The target is a TnpC family protein of a mobilizable transposon from Porphyromonas.

Target sequence: MAPKSIEPEFIQEIRVNQQRKQSDKSKEKLEIAISYTQHEFAPYVSDDDLKELCQHITAYSEGNILQNPQPVRVVKLTSLDLYHFGWNIWKHFSIGKQDEVALFLKLVFAEALKDVEPDTIKSHLKDEEQKGLIKIQKRLLE

Starting nanobody, numbered sequentially along the chain: EVQLVESGGGLVQAGGSLRLSCVASGITEPLITMAWYRQPPGNERDWVATILIFMELYADSVKGRFTVSRDNAKNTLYLQMNSLEPEDTATYYCWDRKRRIWGQGTLVTVSS

In silico complex, binder last:
């Protein structure tokens, strides 16, 4: 397209449409992550903790980590599973450093990871990719 | 085998309403995450709305005008479309994210 500088409202219309498309794609990316999270965690968390986890994922997609979270409590999942989840979420959104997803995991799963430092979490995100109940995935289901 | 069949499309004037249905058959497990996508003529398929376990998500272009819902007893996903605009003209598809199954689509044409 080769737009002329003929009318300010034409240019503004282009800008609004592009912003809307970007916002829609961002929300679709969130929907994929939420769907993944619900399917993976439903057997291992209560309904209330699943809602809480989804709120954390939503905040993470916006570049935020909630500072006063109610911890999400899990059964049967190990640290390895949580590391894999973190790596999958980090890879899916591609909106930050692994340091930030390590901090996210530490805060969200505070009880399960109480004895693990964030640097340790970061260095082991992809350990043993084919093991655990939650495995590394190159792409979340679209 | 699971199949998804959309219906309810048609021609409507701008400002009008339509309700789309997506009926699932061959179901052995509950439908959990279901989505609506649309493909405007000559364009790529765009996400519209998704219904999840306890939340619904909407594209900004349809938020406030479209409502996704479901009737689990009928294995049916709905999309209520209000205040339709010509830009809503598209073939609408339902999508089962877990099973990776598309429906065949139903055409919605919004005239000005």
């Amino acid at each position: 397209m080769a737009p002329k500088s003929i009318e300010p409202e034409f240019i503004q219309e282009i800008r609004v449409n592009q912003q809307r498309k970007q916002s829609d794609k961002s929300k679709e990316k969130l929907e994929i992550a939420i769907s993944y999270t619900q399917h993976e965690f439903a057997p291992y968390v209560s309904d209330d903790d699943l809602k809480e986890l989804c709120q954390h994922i939503t905040a993470y997609s916006e570049g935020n980590i909630l500072q006063n979270p109610q911890p999400v409590r899990v059964v049967k999942l190990t640290s390895l599973d949580l590391y894999h989840f973190g790596w999958n979420i980090w890879k899916h959104f591609s909106i930050g450093k692994q340091d930030e997803v390590a901090l996210f995991l530490k805060l969200v799963f505070a009880e399960a990871l109480k004895d693990v430092e964030p640097d340790t979490i970061k260095s082991h995100l992809k350990d043993e990719e084919q093991k655990g109940l939650i495995k590394i995935q190159k792409r979340l289901l679209e | 085998e699971v199949q998804l069949v959309e219906s309810g499309g048609g021609l409507v004037q701008a400002g009008g309403s339509l309700r789309l249905s997506c009926v699932a058959s061959g179901i052995t497990e509950p439908l959990i995450t279901m989505a609506w996508y649309r493909q405007p003529p000559g364009n790529e398929r765009d996400w519209v709305a998704t219904i999840l376990i306890f939340m619904e998500l909407y594209a900004d272009s349809v938020k406030g005008r479209f409502t996704v819902s479901r009737d689990n007893a009928k294995n049916t996903l709905y999309l209520q479309m209000n205040s339709l605009e010509p830009e809503d003209t598209a073939t609408y598809y339902c999508w089962d994210r877990k099973r990776r199954i598309w429906g065949q689509g139903t055409l919605v044409t919004v005239s000005s």

All structures and binding effects described here are computed, and none is measured.

If Y58K/R100V is engineered into the starting nanobody, the target is predicted to find it a far looser partner. Beforehand, the binder's Tyr58 in CDR2 only grazes target Lys27, and its Arg100 in CDR3 grazes target Leu141. The variant cannot be placed reliably. A lysine beside Lys27 could be repelled, but such faint original contacts explain little.

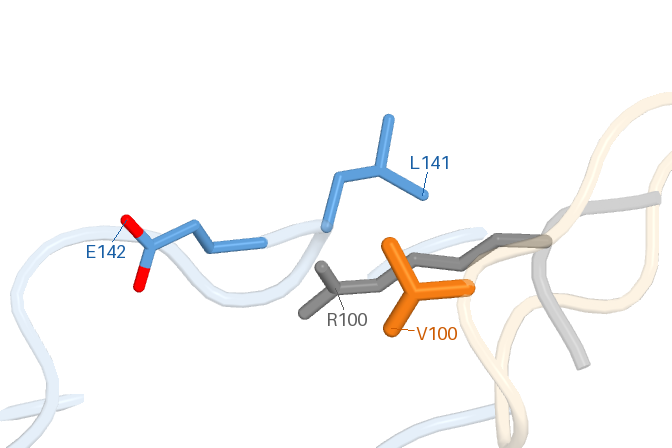
R100V near target Leu141 and Glu142, with the old side chain gray, the new one orange and target residues blue. These views use one predicted model apiece and draw its polar contacts as dashes; only those that persist from model to model count as bonds in the text.

As a variant of the starting design, E29D/K98Y is a stronger predicted binder. Binder residue 29 in CDR1 has no lasting contact either way. In CDR3, Lys98 touches only target His39, whereas Tyr98 lies against Ser35, His39 and Leu141 and hydrogen bonds to the backbone of the first two. That broader contact plausibly outweighs small losses at target His39 and Arg20 from other binder residues. Both edits are carried forward.

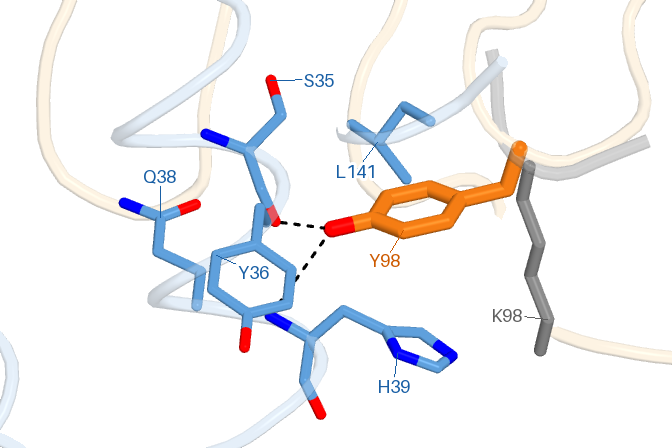
K98Y with target Ser35, Tyr36, Gln38, His39 and Leu141.

In the predictions, F54M/L57Q appears to compromise binding severely. In the binder's CDR2, Phe54 rests against target Leu50 and Lys51, and Leu57 against Leu30 and Glu31. No dependable complex emerges after the edits. Trading a ring for a flexible chain and a leucine for a polar amide may weaken two hydrophobic contacts at once.

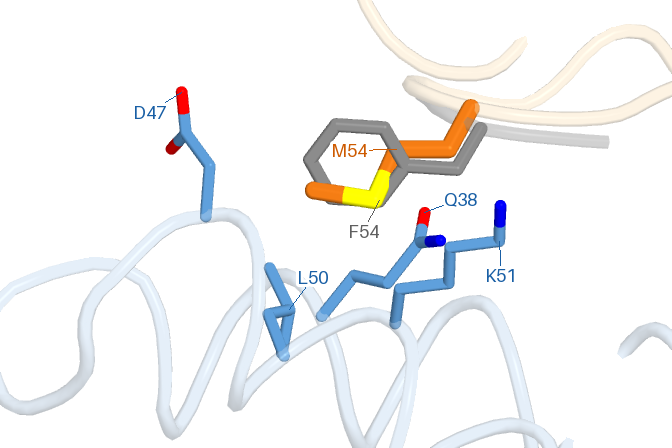
F54M with target Gln38, Asp47, Leu50 and Lys51.

It seems from the model that the L52I/R100Y variant binds much less strongly than the best design so far. The binder's Leu52 in CDR2 spans target Ile34, Ser35 and Gln38, but Ile52 reaches only Ile34, and neighbouring Ile53 loses its hold on Gln38. Tyr100 touches target Glu142 as Arg100 does, though without a positive charge. Isoleucine branches closer to the backbone than leucine, so shape may matter here as much as hydrophobicity.

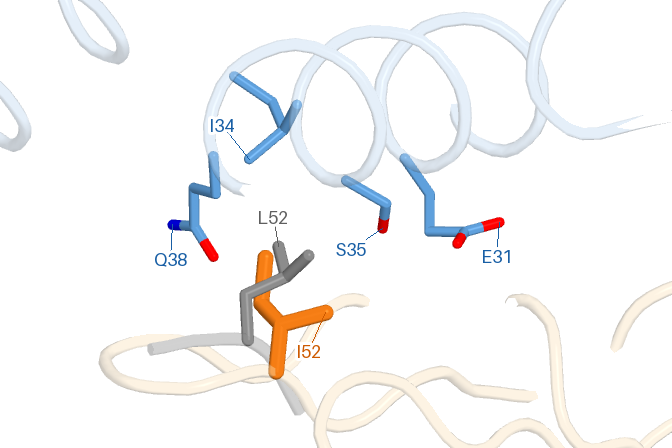
L52I with target Glu31, Ile34, Ser35 and Gln38.

If A59N/R97F is made, binding is predicted to be far poorer. The binder's Ala59 in CDR2 sits against target Asp24, while Arg97 in CDR3 forms a salt bridge with target Glu31 and leans on Ile32 and Leu141. The variant's placement is uncertain. Phenylalanine cannot supply the salt bridge, and asparagine may crowd Asp24.

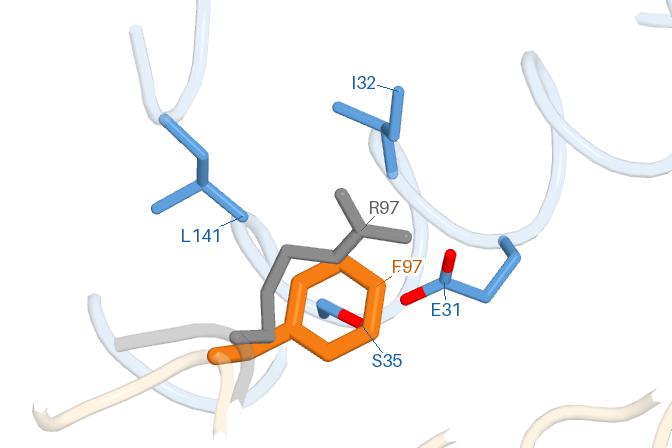
R97F laid onto the earlier design's pose, with target Glu31, Ile32, Ser35 and Leu141.

The L52K/I53P/R97K/Y98H variant's affinity is estimated to be far lower than that of the best design so far. The edits disturb the binder's CDR2 contacts with target Ile34, Ser35 and Gln38 and its CDR3 contacts around Glu31 and His39, leaving no credible arrangement. Lysine at 52 may put charge on a hydrophobic surface. Lysine at 97 preserves the charge, but with four edits its adequacy cannot be judged.

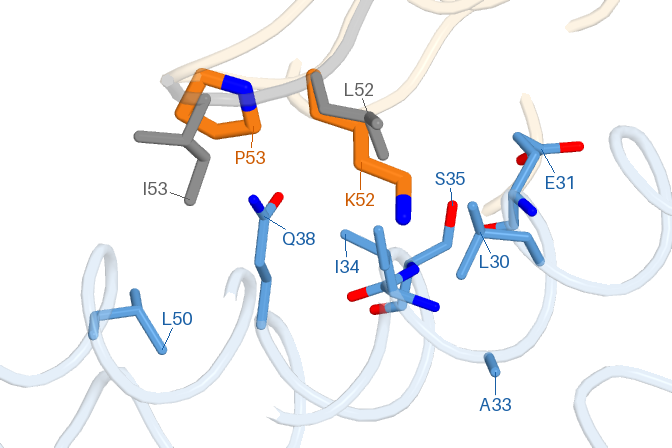
L52K and I53P laid onto the earlier design's pose, with target Leu30, Glu31, Ile34, Ser35, Gln38 and Leu50.

With I53N/L57P engineered in, the target is expected to find the nanobody a much looser partner. The binder's Ile53 lies against target Gln38 and makes a backbone hydrogen bond to it, while Asn53 only brushes it. Pro57 retains target Glu31 but loses Leu30. New CDR3 contacts with target Leu141 and Glu142 apparently cannot offset the thinner CDR2 packing.

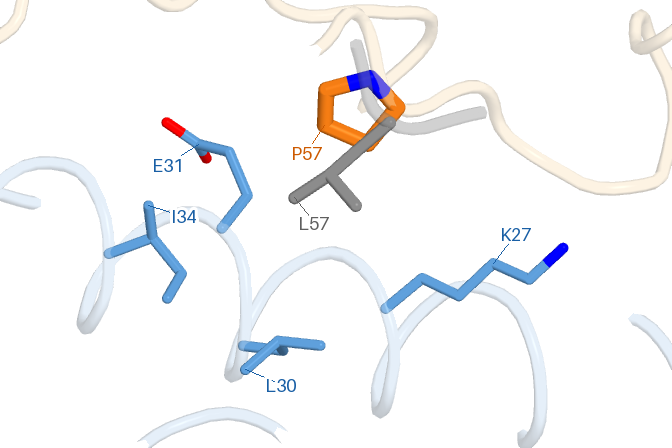
L57P with target Lys27, Leu30, Glu31 and Ile34.

As a variant of the best design so far, Y58R/R97L is a far weaker predicted binder. Leucine removes the charge that pairs the binder's Arg97 with target Glu31, and arginine at 58 brings positive charge toward target Lys27. The model finds no trustworthy binding mode, and either electrostatic change could be responsible.

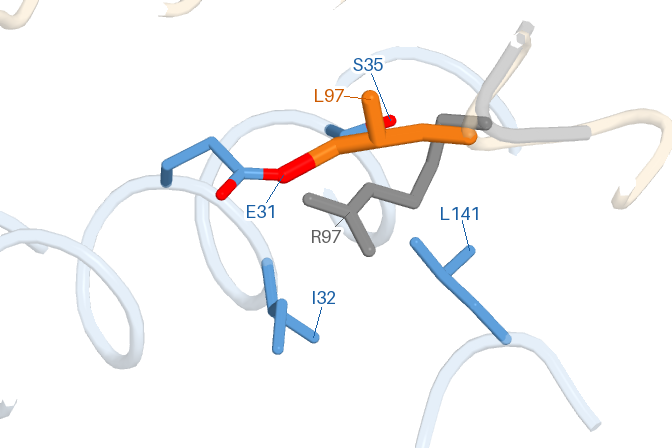
R97L with target Glu31, Ile32, Ser35 and Leu141.

In the calculations, M34I/R100K appears to boost binding. Binder residue 34 in CDR1 stays off the target, so any effect from it is probably indirect. Lys100 keeps the arginine's charge and its contact with target Glu142, and adds a hydrogen bond to that residue's backbone. The binder's framework Trp47 also gains contact with target Glu31. Either gain could contribute, and both edits are kept.

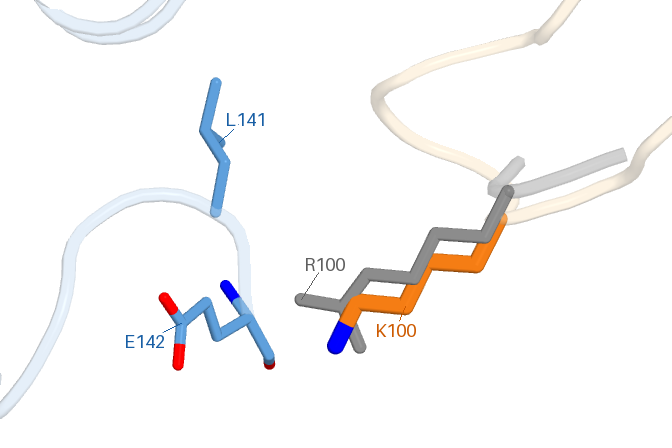
R100K with target Leu141 and Glu142.

It seems that the L52V/F54I/L57F/R97S variant, as modelled, binds far less strongly than the best design so far. The nanobody shifts on the target. Its three new CDR2 residues still find contacts, including backbone hydrogen bonds from Val52 and Ile54 to target Gln38. However, Ser97 has no salt bridge to target Glu31, and the binder's framework Tyr37 and Trp47 let go of target Glu28. The local gains seem to come at the expense of the wider fit.

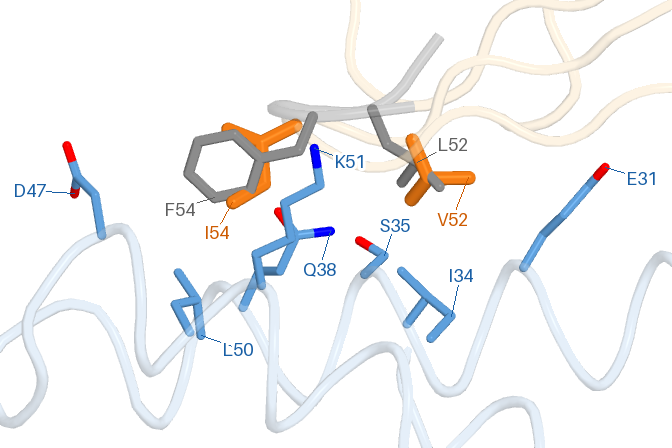
L52V and F54I with target Glu31, Ile34, Ser35, Gln38, Asp47, Leu50 and Lys51.

If L31I/Y58E/A59G/Y98F is made, predicted binding is likely to be better. The binder's Glu58 makes a backbone hydrogen bond to target Lys27, whose charge it also complements. Gly59 eases away from target Asp24, and an unfavourable approach between binder Asp60 and Asp24 disappears. Phe98 gives up target Ser35 but keeps His39 and Leu141, while Ile31 in CDR1 makes no persistent contact. Improved electrostatics is a reasonable inference, though no single edit can take the credit. All four are carried forward.

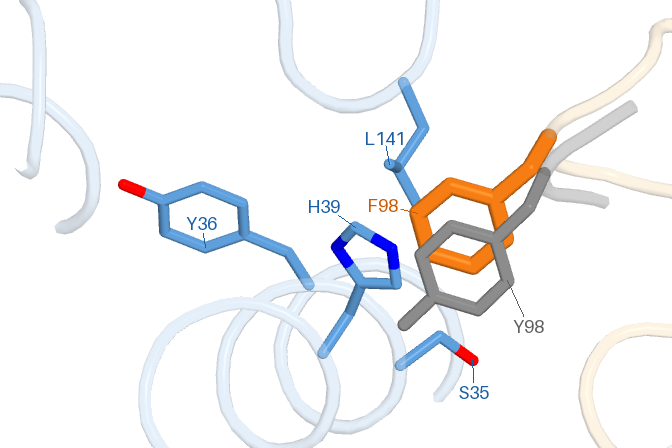
Y98F with target Ser35, Tyr36, His39 and Leu141.

The T50K/L52Q/F54N/G59N variant's affinity is estimated to be far below that of the best design so far. All four edits fall in the binder's CDR2, where Thr50 hydrogen bonds to target Glu31, Leu52 covers Ile34 and Ser35, Phe54 meets Leu50 and Lys51, and Gly59 skims Asp24. No reliable complex results. Polar amides at 52 and 54 probably suit those largely nonpolar surfaces poorly, and lysine may be too long for 50.

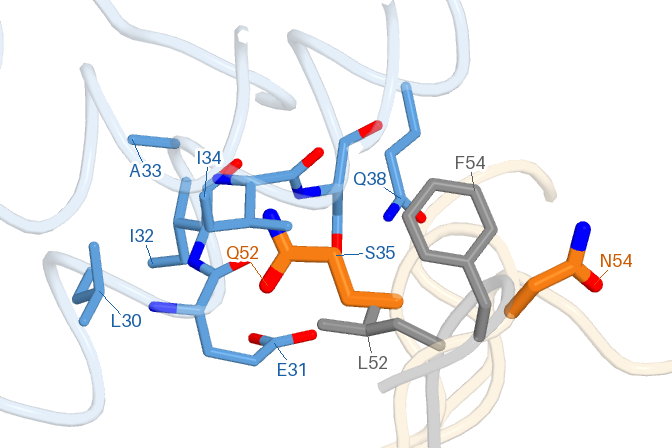
L52Q and F54N laid onto the earlier design's pose, with target Leu30, Glu31, Ile34, Ser35 and Gln38.

If I31L/F98K is engineered in, the target is predicted to find the nanobody an essentially unchanged partner. Binder residue 31 remains clear of the interface, and Lys98 keeps target His39 while losing Leu141. A ring at 98 therefore looks dispensable in this setting, which cautions against crediting earlier gains to it alone. The best design so far retains Ile31 and Phe98.

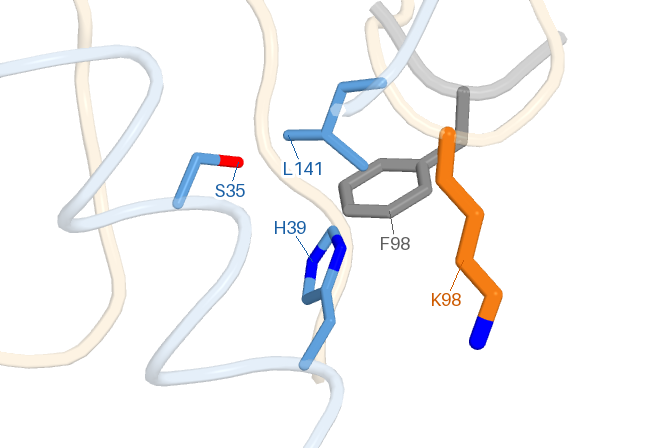
F98K with target Ser35, His39 and Leu141.

As a variant of the best design so far, I53P/F98E is a weaker predicted binder. The binder's Pro53 still touches target Gln38, but the backbone hydrogen bond is gone. Glu98 makes only glancing contact with target Ser35, His39 and Leu141, and binder Trp47 loses target Glu31. Since lysine is tolerated at 98, the cost may come from the negative charge, the proline or both.

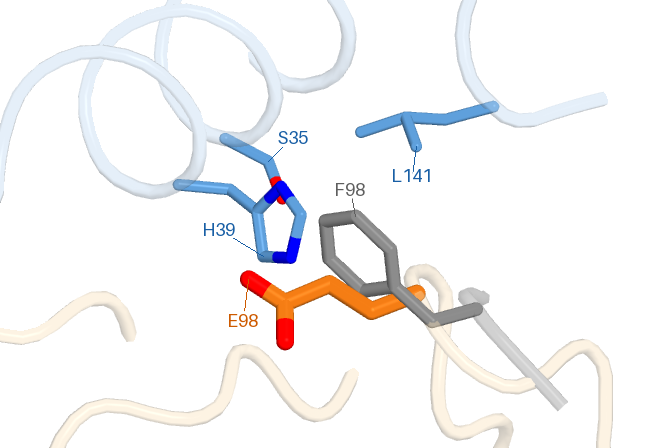
F98E with target Ser35, His39 and Leu141.

In the model, R97T/K100M appears to compromise binding badly. The edits strip two positive charges from the binder's CDR3, one paired with target Glu31 and one beside target Glu142, and the variant has no well-defined position. Threonine is short and methionine cannot donate a side-chain hydrogen bond, so neither is likely to replace those interactions.

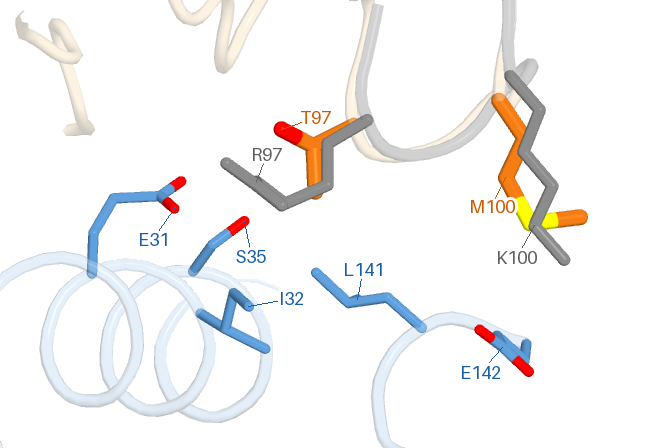
R97T and K100M with target Glu31, Ile32, Ser35, Leu141 and Glu142.

It seems from the prediction that the F54W/E58Y/F98G/K100Q variant binds much less strongly than the best design so far. Its docking is uncertain. The binder loses its charges near target Lys27 and Glu142, along with the side chain that covers His39 and Leu141. Tryptophan may also be too bulky beside target Leu50 and Lys51, but these effects cannot be separated.

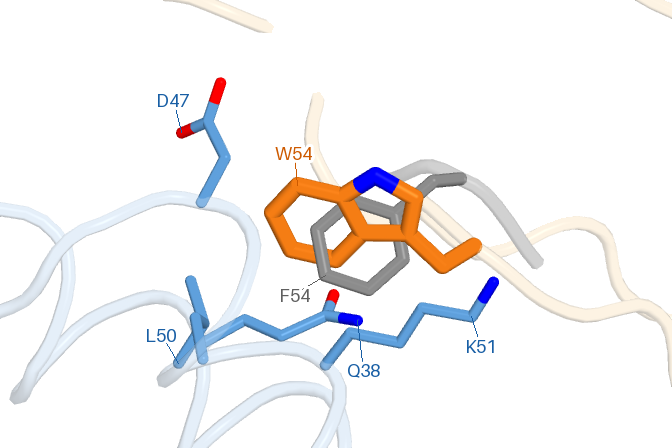
F54W with target Gln38, Asp47, Leu50 and Lys51.

If T50N/I53T/F54D/K100Y is made, binding is expected to be far poorer. Polar contacts remain plentiful: the binder's Asn50 hydrogen bonds to target Glu31, Thr53 does so to Gln38, and Asp54 forms a salt bridge with Lys51. Yet the packing at 53 and 54 is lost, and Tyr100 no longer hydrogen bonds to target Glu142. Polar pairs must compete with water, and here they may be a poor exchange for nonpolar contact.

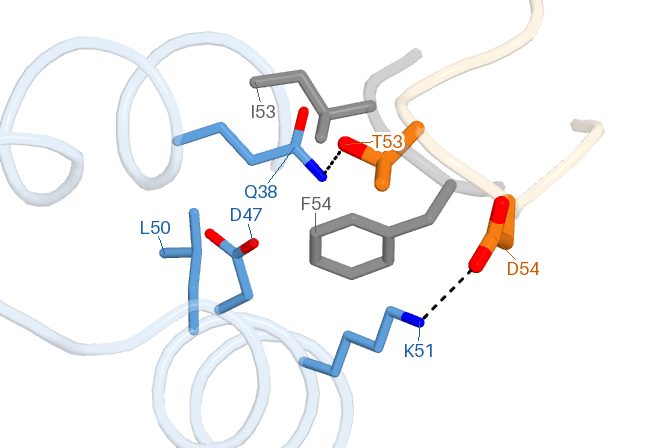
F54D and I53T with target Gln38, Asp47, Leu50 and Lys51.

The E58M/R97L variant's affinity is estimated to be much lower than that of the best design so far. The binder's Met58 preserves the backbone hydrogen bond to target Lys27, and Leu97 touches target Glu31, Ile32 and Leu141. Both charges and the salt bridge are gone, however, and several framework contacts slip despite gains elsewhere. Filling the same space is apparently not enough.

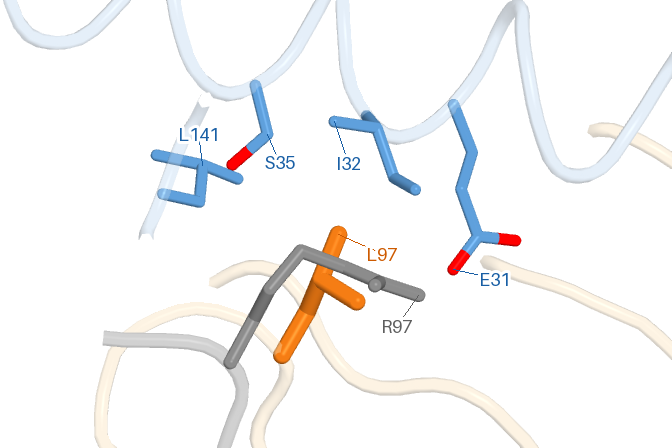
R97L with target Glu31, Ile32, Ser35 and Leu141.

The best design overall combines E29D/L31I/M34I/Y58E/A59G/K98F/R100K. It is predicted to bind far better than the starting nanobody, with a confidently modelled interface.

Final sequence: EVQLVESGGGLVQAGGSLRLSCVASGITDPIITIAWYRQPPGNERDWVATILIFMELEGDSVKGRFTVSRDNAKNTLYLQMNSLEPEDTATYYCWDRFRKIWGQGTLVTVSS

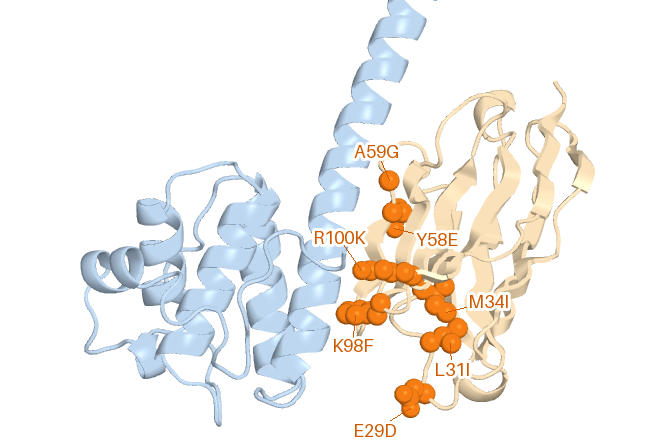
The final complex, with the target pale blue, the binder pale orange and side chains that differ from the start as orange spheres.

For this target, the predictions favor a hydrophobic CDR2 flanked by matched charges, though every edit was tested alongside others. The binder's Leu52, Ile53, Phe54 and Leu57 cover the helical surface formed by target Leu30, Ile34, Gln38, Leu50 and Lys51. Target Glu31 is best met by binder Arg97 and a small hydrogen-bonding Thr50, and target Glu142 by lysine at 100. Near target Lys27 and Asp24, the preference is for glutamate at 58 and a minimal side chain at 59. The binder's framework also carries the interface, with Tyr37 and Trp47 against target Glu28, and Asp60 and Ser61 hydrogen bonding around target Ser23 and Asp24. Binder position 98 is more forgiving, accepting an aromatic ring or lysine beside target His39.

The predictions argue against polar residues or proline in the hydrophobic CDR2 positions, positive charge at 58, glutamate at 98 and neutral replacements at 97 or 100. Even conservative swaps at 52 and 54 call for caution, since they appear only in variants with much weaker predicted binding.